A lysine on a short helix marks this site on a helix-turn-helix transcriptional regulator from Hyphomicrobiales, with a leucine, an arginine and a glutamate among the surrounding residues. The binder is an antibody Fv, numbered sequentially along each chain.

Target: MEKHIFAWDNVIMAPIKKPKQKLQRTFLKEWREYHNLSQEAAASSLNVSRTLLSKIENAKSPYTQQLMENAAVAYGCEVPDLIMRNPLDRDTVWSLQEQLKKATPDRRNDILTVVEAMLRPRTGTDG

Starting design: VH: EVQLVESGGGLVQPGGSLRLSCAASGFSIRHHEMHWVRQAPGKGLEWVASISASGRYTSYADSVKGRFTISADTSKNTAYLQMNSLRAEDTAVYYCARFAEDDDDDDDDDDDDNEDYWGQGTLVTVSS VL: DIQMTQSPSSLSASVGDRVTITCRASQSVFNLLAWYQQKPGKAPKLLIYSADKLQSGVPSRFSGSRSGTDFTLTISSLQPEDFATYYCQQDAYYPFTFGQGTKVEIK

Backbone model:
Amino acid sequence: MEKHIFAWDNVIMAPIKKPKQKLQRTFLKEWREYHNLSQEAAASSLNVSRTLLSKIENAKSPYTQQLMENAAVAYGCEVPDLIMRNPLDRDTVWSLQEQLKKATPDRRNDILTVVEAMLRPRTGTDG
Amino acid sequence: EVQLVESGGGLVQPGGSLRLSCAASGFSIRHHEMHWVRQAPGKGLEWVASISASGRYTSYADSVKGRFTISADTSKNTAYLQMNSLRAEDTAVYYCARFAEDDDDDDDDDDDDNEDYWGQGTLVTVSS
Amino acid sequence: DIQMTQSPSSLSASVGDRVTITCRASQSVFNLLAWYQQKPGKAPKLLIYSADKLQSGVPSRFSGSRSGTDFTLTISSLQPEDFATYYCQQDAYYPFTFGQGTKVEIK
Repeated sequence: MEKHIFAWDNVIMAPIKKPKQKLQRTFLKEWREYHNLSQEAAASSLNVSRTLLSKIENAKSPYTQQLMENAAVAYGCEVPDLIMRNPLDRDTVWSLQEQLKKATPDRRNDILTVVEAMLRPRTGTDG
Repeated sequence: EVQLVESGGGLVQPGGSLRLSCAASGFSIRHHEMHWVRQAPGKGLEWVASISASGRYTSYADSVKGRFTISADTSKNTAYLQMNSLRAEDTAVYYCARFAEDDDDDDDDDDDDNEDYWGQGTLVTVSS
Repeated sequence: DIQMTQSPSSLSASVGDRVTITCRASQSVFNLLAWYQQKPGKAPKLLIYSADKLQSGVPSRFSGSRSGTDFTLTISSLQPEDFATYYCQQDAYYPFTFGQGTKVEIK
């Protein structure tokens, strides 16, 4: 008898906890603050009530596609940035990417040269 | 005690102008969005205009855009509705109001943001 | 603009009846919906805010609920002072539109 116990059933018997469904926070608030905008100003620009924007920022109401597209335009970013990138956090790869975009071409080339040298396999070259 | 008192209503000819006032007491309008809502005789409520707490942002119903201007003077704690190019369909009782705002951005110490307040209304009649 | 469609436009009921008034938004307004009561010659009085939260001083026979874009005001046991006109209003998007009203009358 190849299957005398349901090993899958034993794994299924380990309970899958019911997910606790809460709305996840976005970085809409951080993007607004990055631009030094009040909720009033941002709500006006996004064509929603201030109360609705407050609820969305605090994950008490879901965002809509239209809100996020409008916010991306208003805040000078892309929709994924509003969800995934904290513009106030300088310790992430996103923060480094932003600093590189702001650097002069000469400074950016110098930084990239150093980074490329550090990422190469250790070859013993004079670096 | 919180009160909103409208004034400035009356009879005006089509094409005329009128300025409504909404004097607030018991709270500062610098902290609350203010609204004008009108009701034509025997008809329902119609939102007309809003002004943000800072006074910097305004919104209007399409039926009044370009003709009406909402403003506020925080030193007098008073909101205004300047009505120009009046039409017969503007005939209504005009209420000023502060709406309840249930926002979860509250700093946990201001429960009276969920209170609403309305004035008694002022009648505007546009008739030749 | 968001259309708020109230139903019915009027109803007749007796004291003690359960009364249900509905309001449908033409698009989502989330829970940013208020219910007002208005008696002739008076300003509107807030009953329910945020779709289902009872305003201070309003009797517990009043309740609100939401299912998607459908909102309901319920009076569990109608009282003589409840004969009035009722309005819903959304405050998620400008313009802040009202429903057309529901007149509740004595049968």

All structures and outcomes are computed rather than measured, with each design judged at its predicted interface. Binder residues carry the prefix VH or VL, and unprefixed residues belong to the target. Initially, CDR-H2 meets E40, A41 and S44, the acidic CDR-H3 faces R50 and K55, and VL covers V48, S49 and L52. Each design is built on the running best and compared with it.

With VL Y93K in CDR-L3, predicted affinity is far lower. The tyrosine packs against V48 and L52, whereas the variant has no reliable pose. A flexible, charged side chain is probably a poor substitute for a ring on this nonpolar patch. The starting design remains the running best.

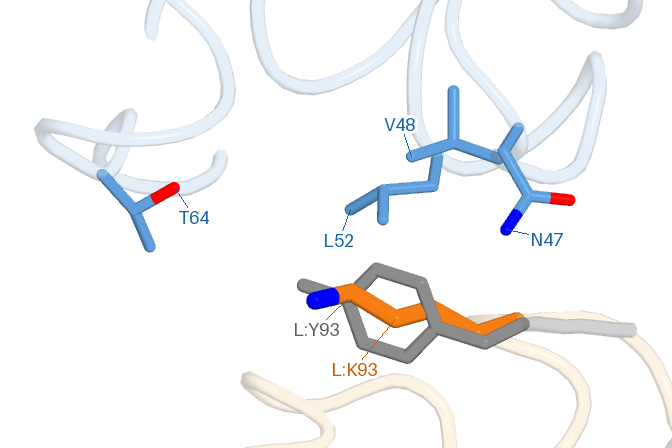
VL Y93K near target V48 and L52, with the old side chain in gray, the new one in orange and target residues in blue. Here and below, any dashes link polar atoms that lie close in one sampled model; some don't hold up in repeat predictions, and the text doesn't count them.

VH A100V in CDR-H3 is predicted to be beneficial and enters the running best. Neither alanine nor valine makes a stable contact with the target, so the contacts do not explain the gain. The branched side chain may restrain the base of the long loop.

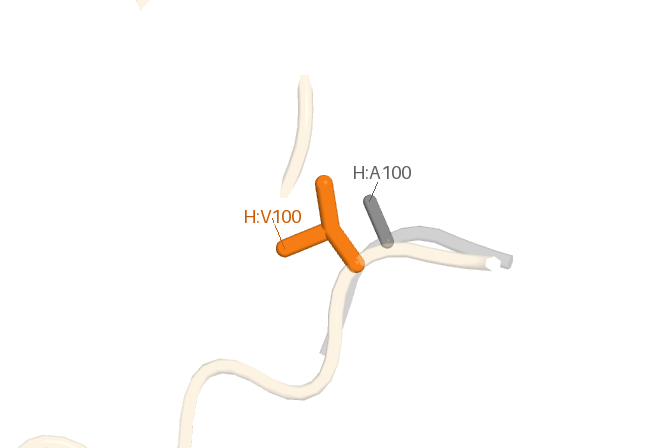
VH A100V, with no target residue close enough to be drawn.

The design with VH D103N is inferior by the score and is set aside. The CDR-H3 aspartate forms a salt bridge with R50, and also hydrogen bonds to and packs against S54. Asparagine keeps only a hydrogen bond to R50. Since the two side chains are similar in shape, the charge appears to matter in this pose.

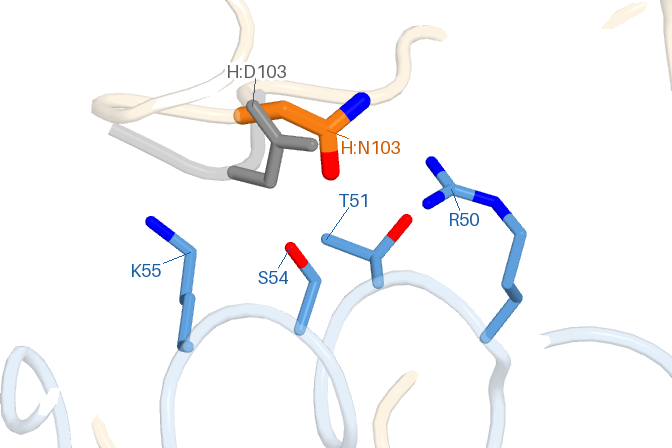
VH D103N beside target R50, T51, S54 and K55.

Predicted affinity is much lower with VH Y57T in CDR-H2, and the mutation is dropped. The tyrosine lies across E40, A41 and S44, but the variant cannot be placed with confidence. Threonine is probably too short to cover the same stretch of helix.

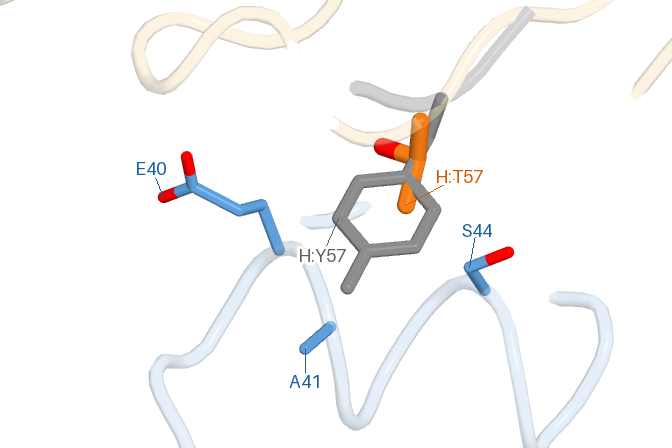
VH Y57T beside target E40, A41 and S44.

Together, VH A53H, VH Y57W and VL Y93T are predicted to be strongly deleterious, and none is kept. In the running best, VH A53 makes a backbone hydrogen bond to E40, while the tyrosines cover the helix at A41 and the patch at V48 and L52. The variant's pose is uncertain. Crowding in CDR-H2 and loss of the VL ring are both plausible causes.

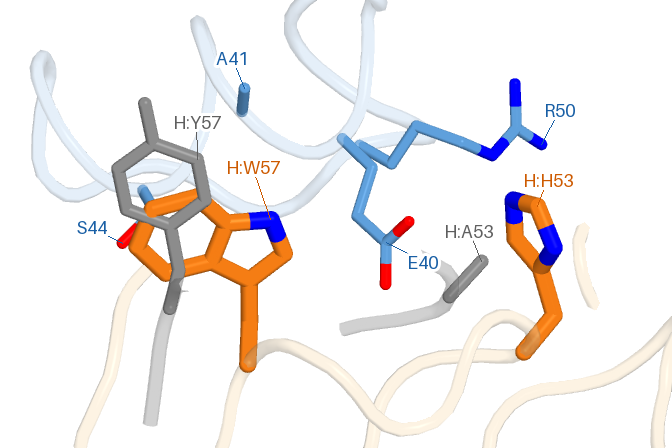
VH Y57W and VH A53H near target E40, A41, S44 and R50.

The combination of VH D102W, VL N31Y and VL A92W is far inferior by the score and is discarded. Beforehand, VH D102 has a backbone hydrogen bond to K55, VL N31 grazes K55 and S61, and VL A92 holds S49 through backbone hydrogen bonds. No dependable pose emerges afterwards. Large rings may not fit where the backbones approach so closely, although no single mutation can be blamed.

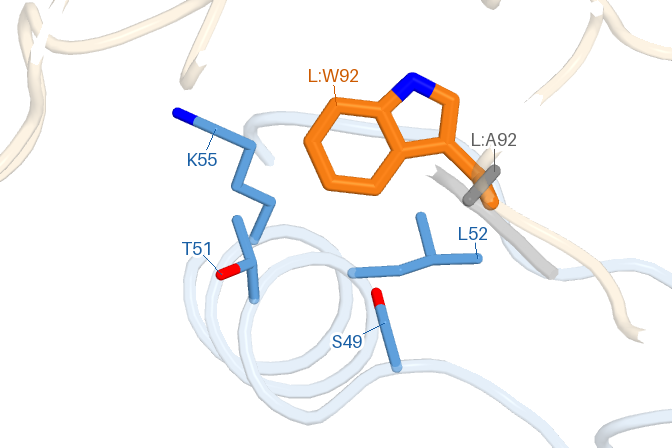
VL A92W near target S49, T51, L52 and K55.

For VH S54F, VL L32I and VL Y93N, predicted affinity is again far lower, leaving the running best unchanged. VH S54 hydrogen bonds to E40, VL L32 packs against T51, L52 and K55, and VL Y93 covers V48 and L52. The variant's placement is unresolved. It lacks the serine hydroxyl and the tyrosine ring and moves a branch point in the packing, any of which could contribute.

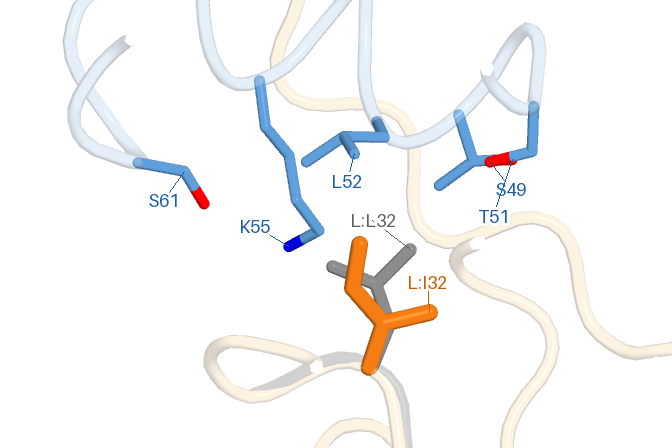
VL L32I, laid onto the earlier design's pose, near target T51, L52 and K55.

VH S54V, VH D104L and VL F30W are jointly predicted to be highly deleterious and are not retained. The original residues supply hydrogen bonding to E40, a salt bridge with K55, and packing against L52, S61 and P62, respectively. The variant has no trustworthy pose. Valine and leucine offer no polar group to these charged partners, and tryptophan may be too large for the phenylalanine's place.

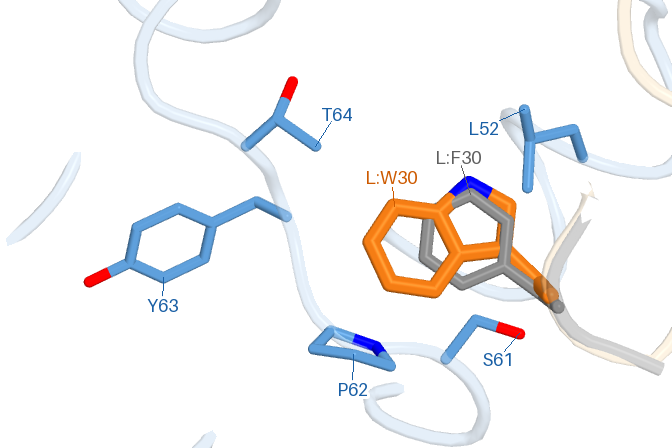
VL F30W near target L52, S61, P62 and T64.

A design carrying VH D102E, VH D104E and VL D91N is superior by the score and becomes the running best. VH E102 forms a salt bridge with K55 and a backbone hydrogen bond to R50, where the aspartate had only a backbone hydrogen bond to K55. VH E104 keeps the salt bridge with K55 and the packing against K60, adding a backbone hydrogen bond to S54 and packing against S54, K55 and N58. VL N91 preserves the backbone hydrogen bond to S49.

Neighboring contacts shift as well. VH D105 gains a salt bridge with K29 and a hydrogen bond to N58, though it sits near the like-charged E57, while VH E101 and VH D103 lose their salt bridges with R50. The longer glutamates may let the loop settle around K55, but the mutations are not tested separately.

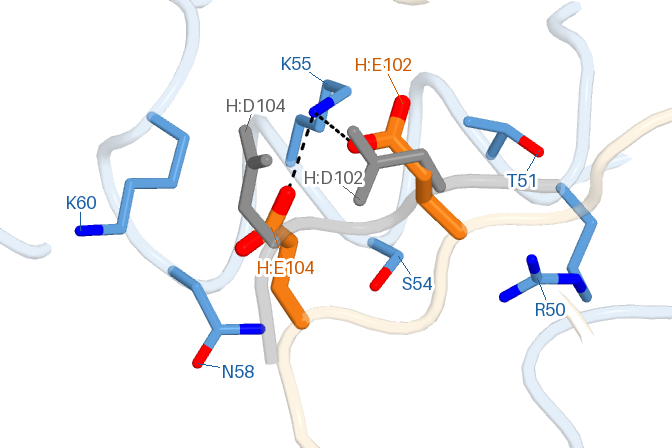
VH D104E and VH D102E, with the old binder laid onto the new pose, near target R50, S54, K55, N58 and K60.

On this background, VH D103N is predicted to be neutral and is not adopted. Aspartate and asparagine alike only brush Q39, R50 and S54. The earlier penalty for the same mutation thus seems to depend on a salt bridge that this pose no longer has.

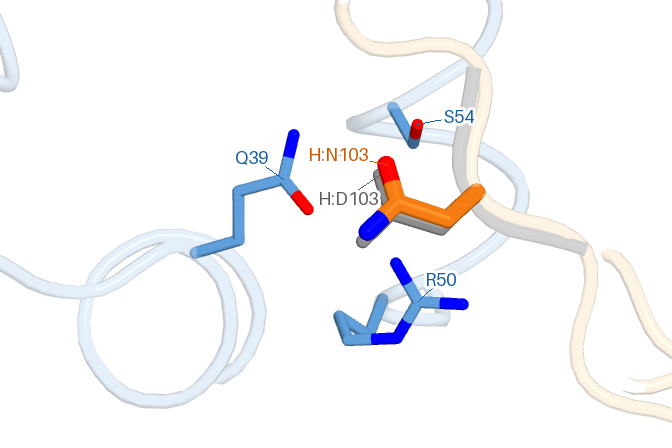
VH D103N near target Q39, R50 and S54.

With VL Y94M in CDR-L3, predicted affinity is essentially unchanged, and the tyrosine stays. It packs against S49, whereas methionine makes no persistent contact. This ring apparently contributes little, unlike the adjacent VL Y93.

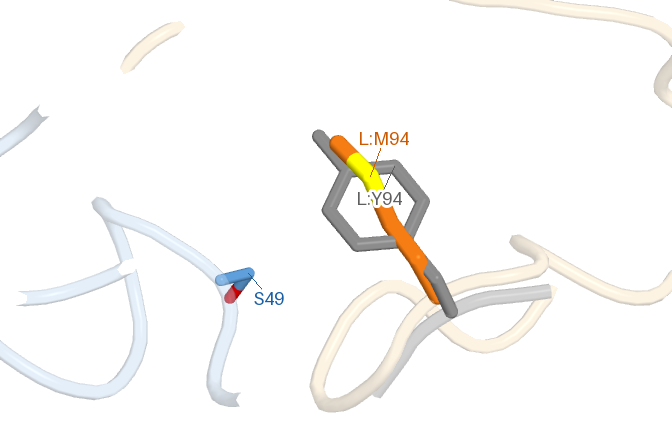
VL Y94M near target S49.

Combining VH Y57T, VH E102K and VL F30S gives a design that is far inferior by the score and is not carried forward. VH T57 reaches S44 but no longer E40 or A41. VH K102 only skims T51, losing the salt bridge with K55 and the backbone hydrogen bond to R50. VL S30 trades packing against L52, S61 and P62 for a hydrogen bond to S61.

VH E104 also loses its hold on S54 and its packing against K55. New contacts from VL N31 to K55, VL A92 to L52 and VL Y94 to N47 evidently do not compensate. The smaller side chains and the charge reversal beside a basic surface may share the cost.

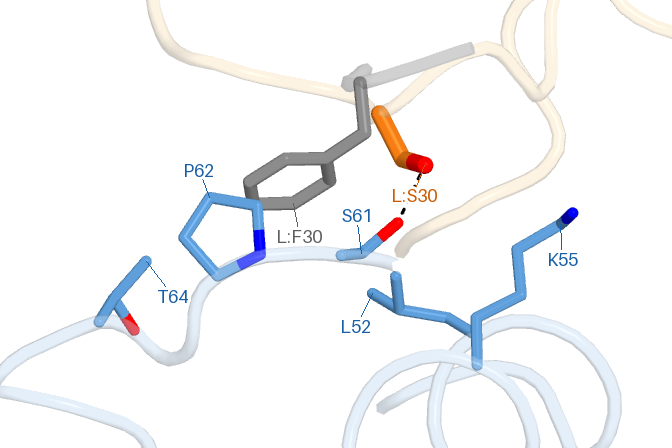
VL F30S near target L52, S61, P62 and T64.

The set VH S52K, VH E102S and VH E104W is predicted to be severely deleterious and is left behind. VH S52 hydrogen bonds to and packs against E40, and the glutamates pair with K55. The variant yields no credible pose. Stripping these acids from K55 is a likely cause, and lysine may be too long for the serine's place despite complementing the charge of E40.

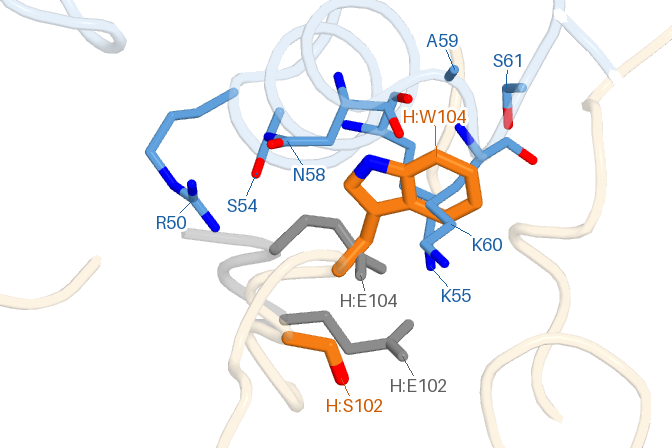
VH E104W and VH E102S, laid onto the earlier design's pose, near target R50, S54, K55 and K60.

With VL N31D, VL S50A and VL K53T, predicted affinity is higher, and all three join the running best. In CDR-L2, VL K53 places a positive charge near K55 and VL S50 just reaches it, while neither replacement has a lasting contact. In CDR-L1, VL D31 lightly touches K55 and S61, where the asparagine had no regular contact. No salt bridge is added, so the gain plausibly reflects relieved repulsion and a more negative surface around K55.

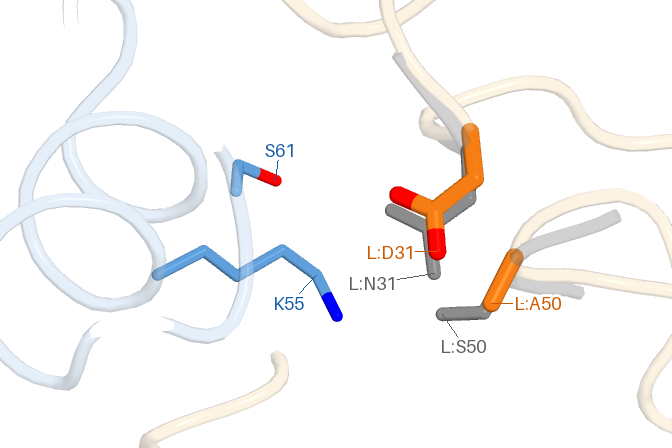
VL N31D and VL S50A near target K55 and S61.

VH D103R, VL L32F and VL Y94S make a design that is far inferior by the score, so the running best stands. VH D103 is peripheral, VL Y94 rests on S49, and VL L32 packs against T51, L52 and K55. The variant's binding mode is uncertain. Arginine near R50 and a bulkier ring in the leucine's place are the likelier causes, though none is isolated.

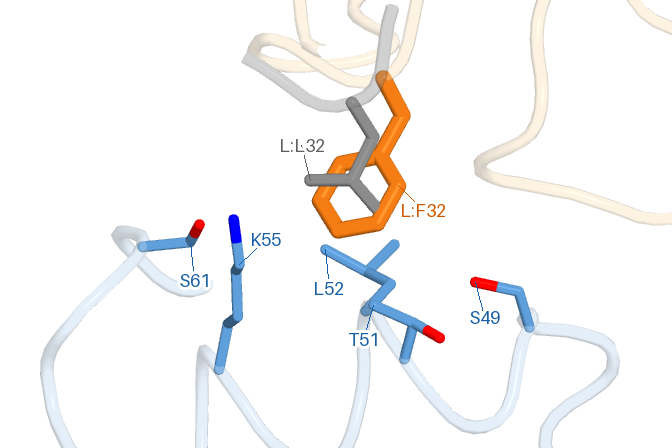
VL L32F near target T51, L52 and K55.

The best design overall carries VH A100V, D102E and D104E with VL N31D, S50A, K53T and D91N. Its predicted affinity is far higher than that of the starting design, and its interface is modelled with confidence.

Final design: VH: EVQLVESGGGLVQPGGSLRLSCAASGFSIRHHEMHWVRQAPGKGLEWVASISASGRYTSYADSVKGRFTISADTSKNTAYLQMNSLRAEDTAVYYCARFVEEDEDDDDDDDDDNEDYWGQGTLVTVSS VL: DIQMTQSPSSLSASVGDRVTITCRASQSVFDLLAWYQQKPGKAPKLLIYAADTLQSGVPSRFSGSRSGTDFTLTISSLQPEDFATYYCQQNAYYPFTFGQGTKVEIK

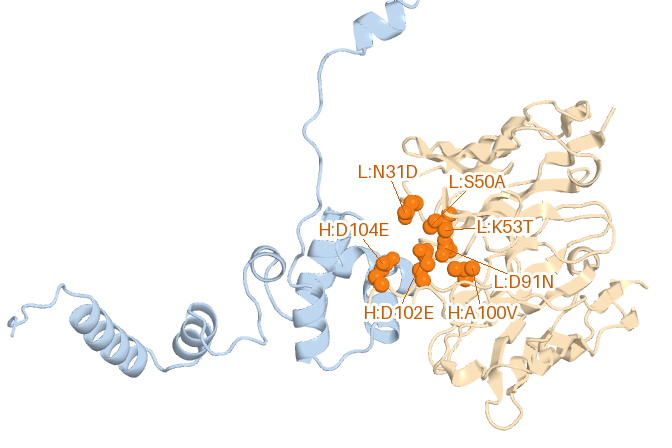
The final complex, with the target in pale blue, the binder in pale orange and side chains that differ from the start as orange spheres.

For this target, the predictions favor acidic side chains around K55, with glutamates at VH 102 and 104, an aspartate at VH 105 reaching K29, and no competing positive charge nearby. They favor tyrosine at VH 57 across E40, A41 and S44, and at VL 93 over V48 and L52. Valine at VH 100 helps without a direct contact.

With less certainty, because the mutations come in groups, they favor VL F30 and VL L32 around L52, serines at VH 52 and 54 for E40, and a small residue at VL 92 against the backbone of S49. VH 103 tolerates asparagine once its salt bridge is gone, and VL 94 tolerates methionine. The changes to avoid are replacing the tyrosines at VH 57 or VL 93, adding bulk at close backbone contacts, and removing or reversing the negative charge that faces K55.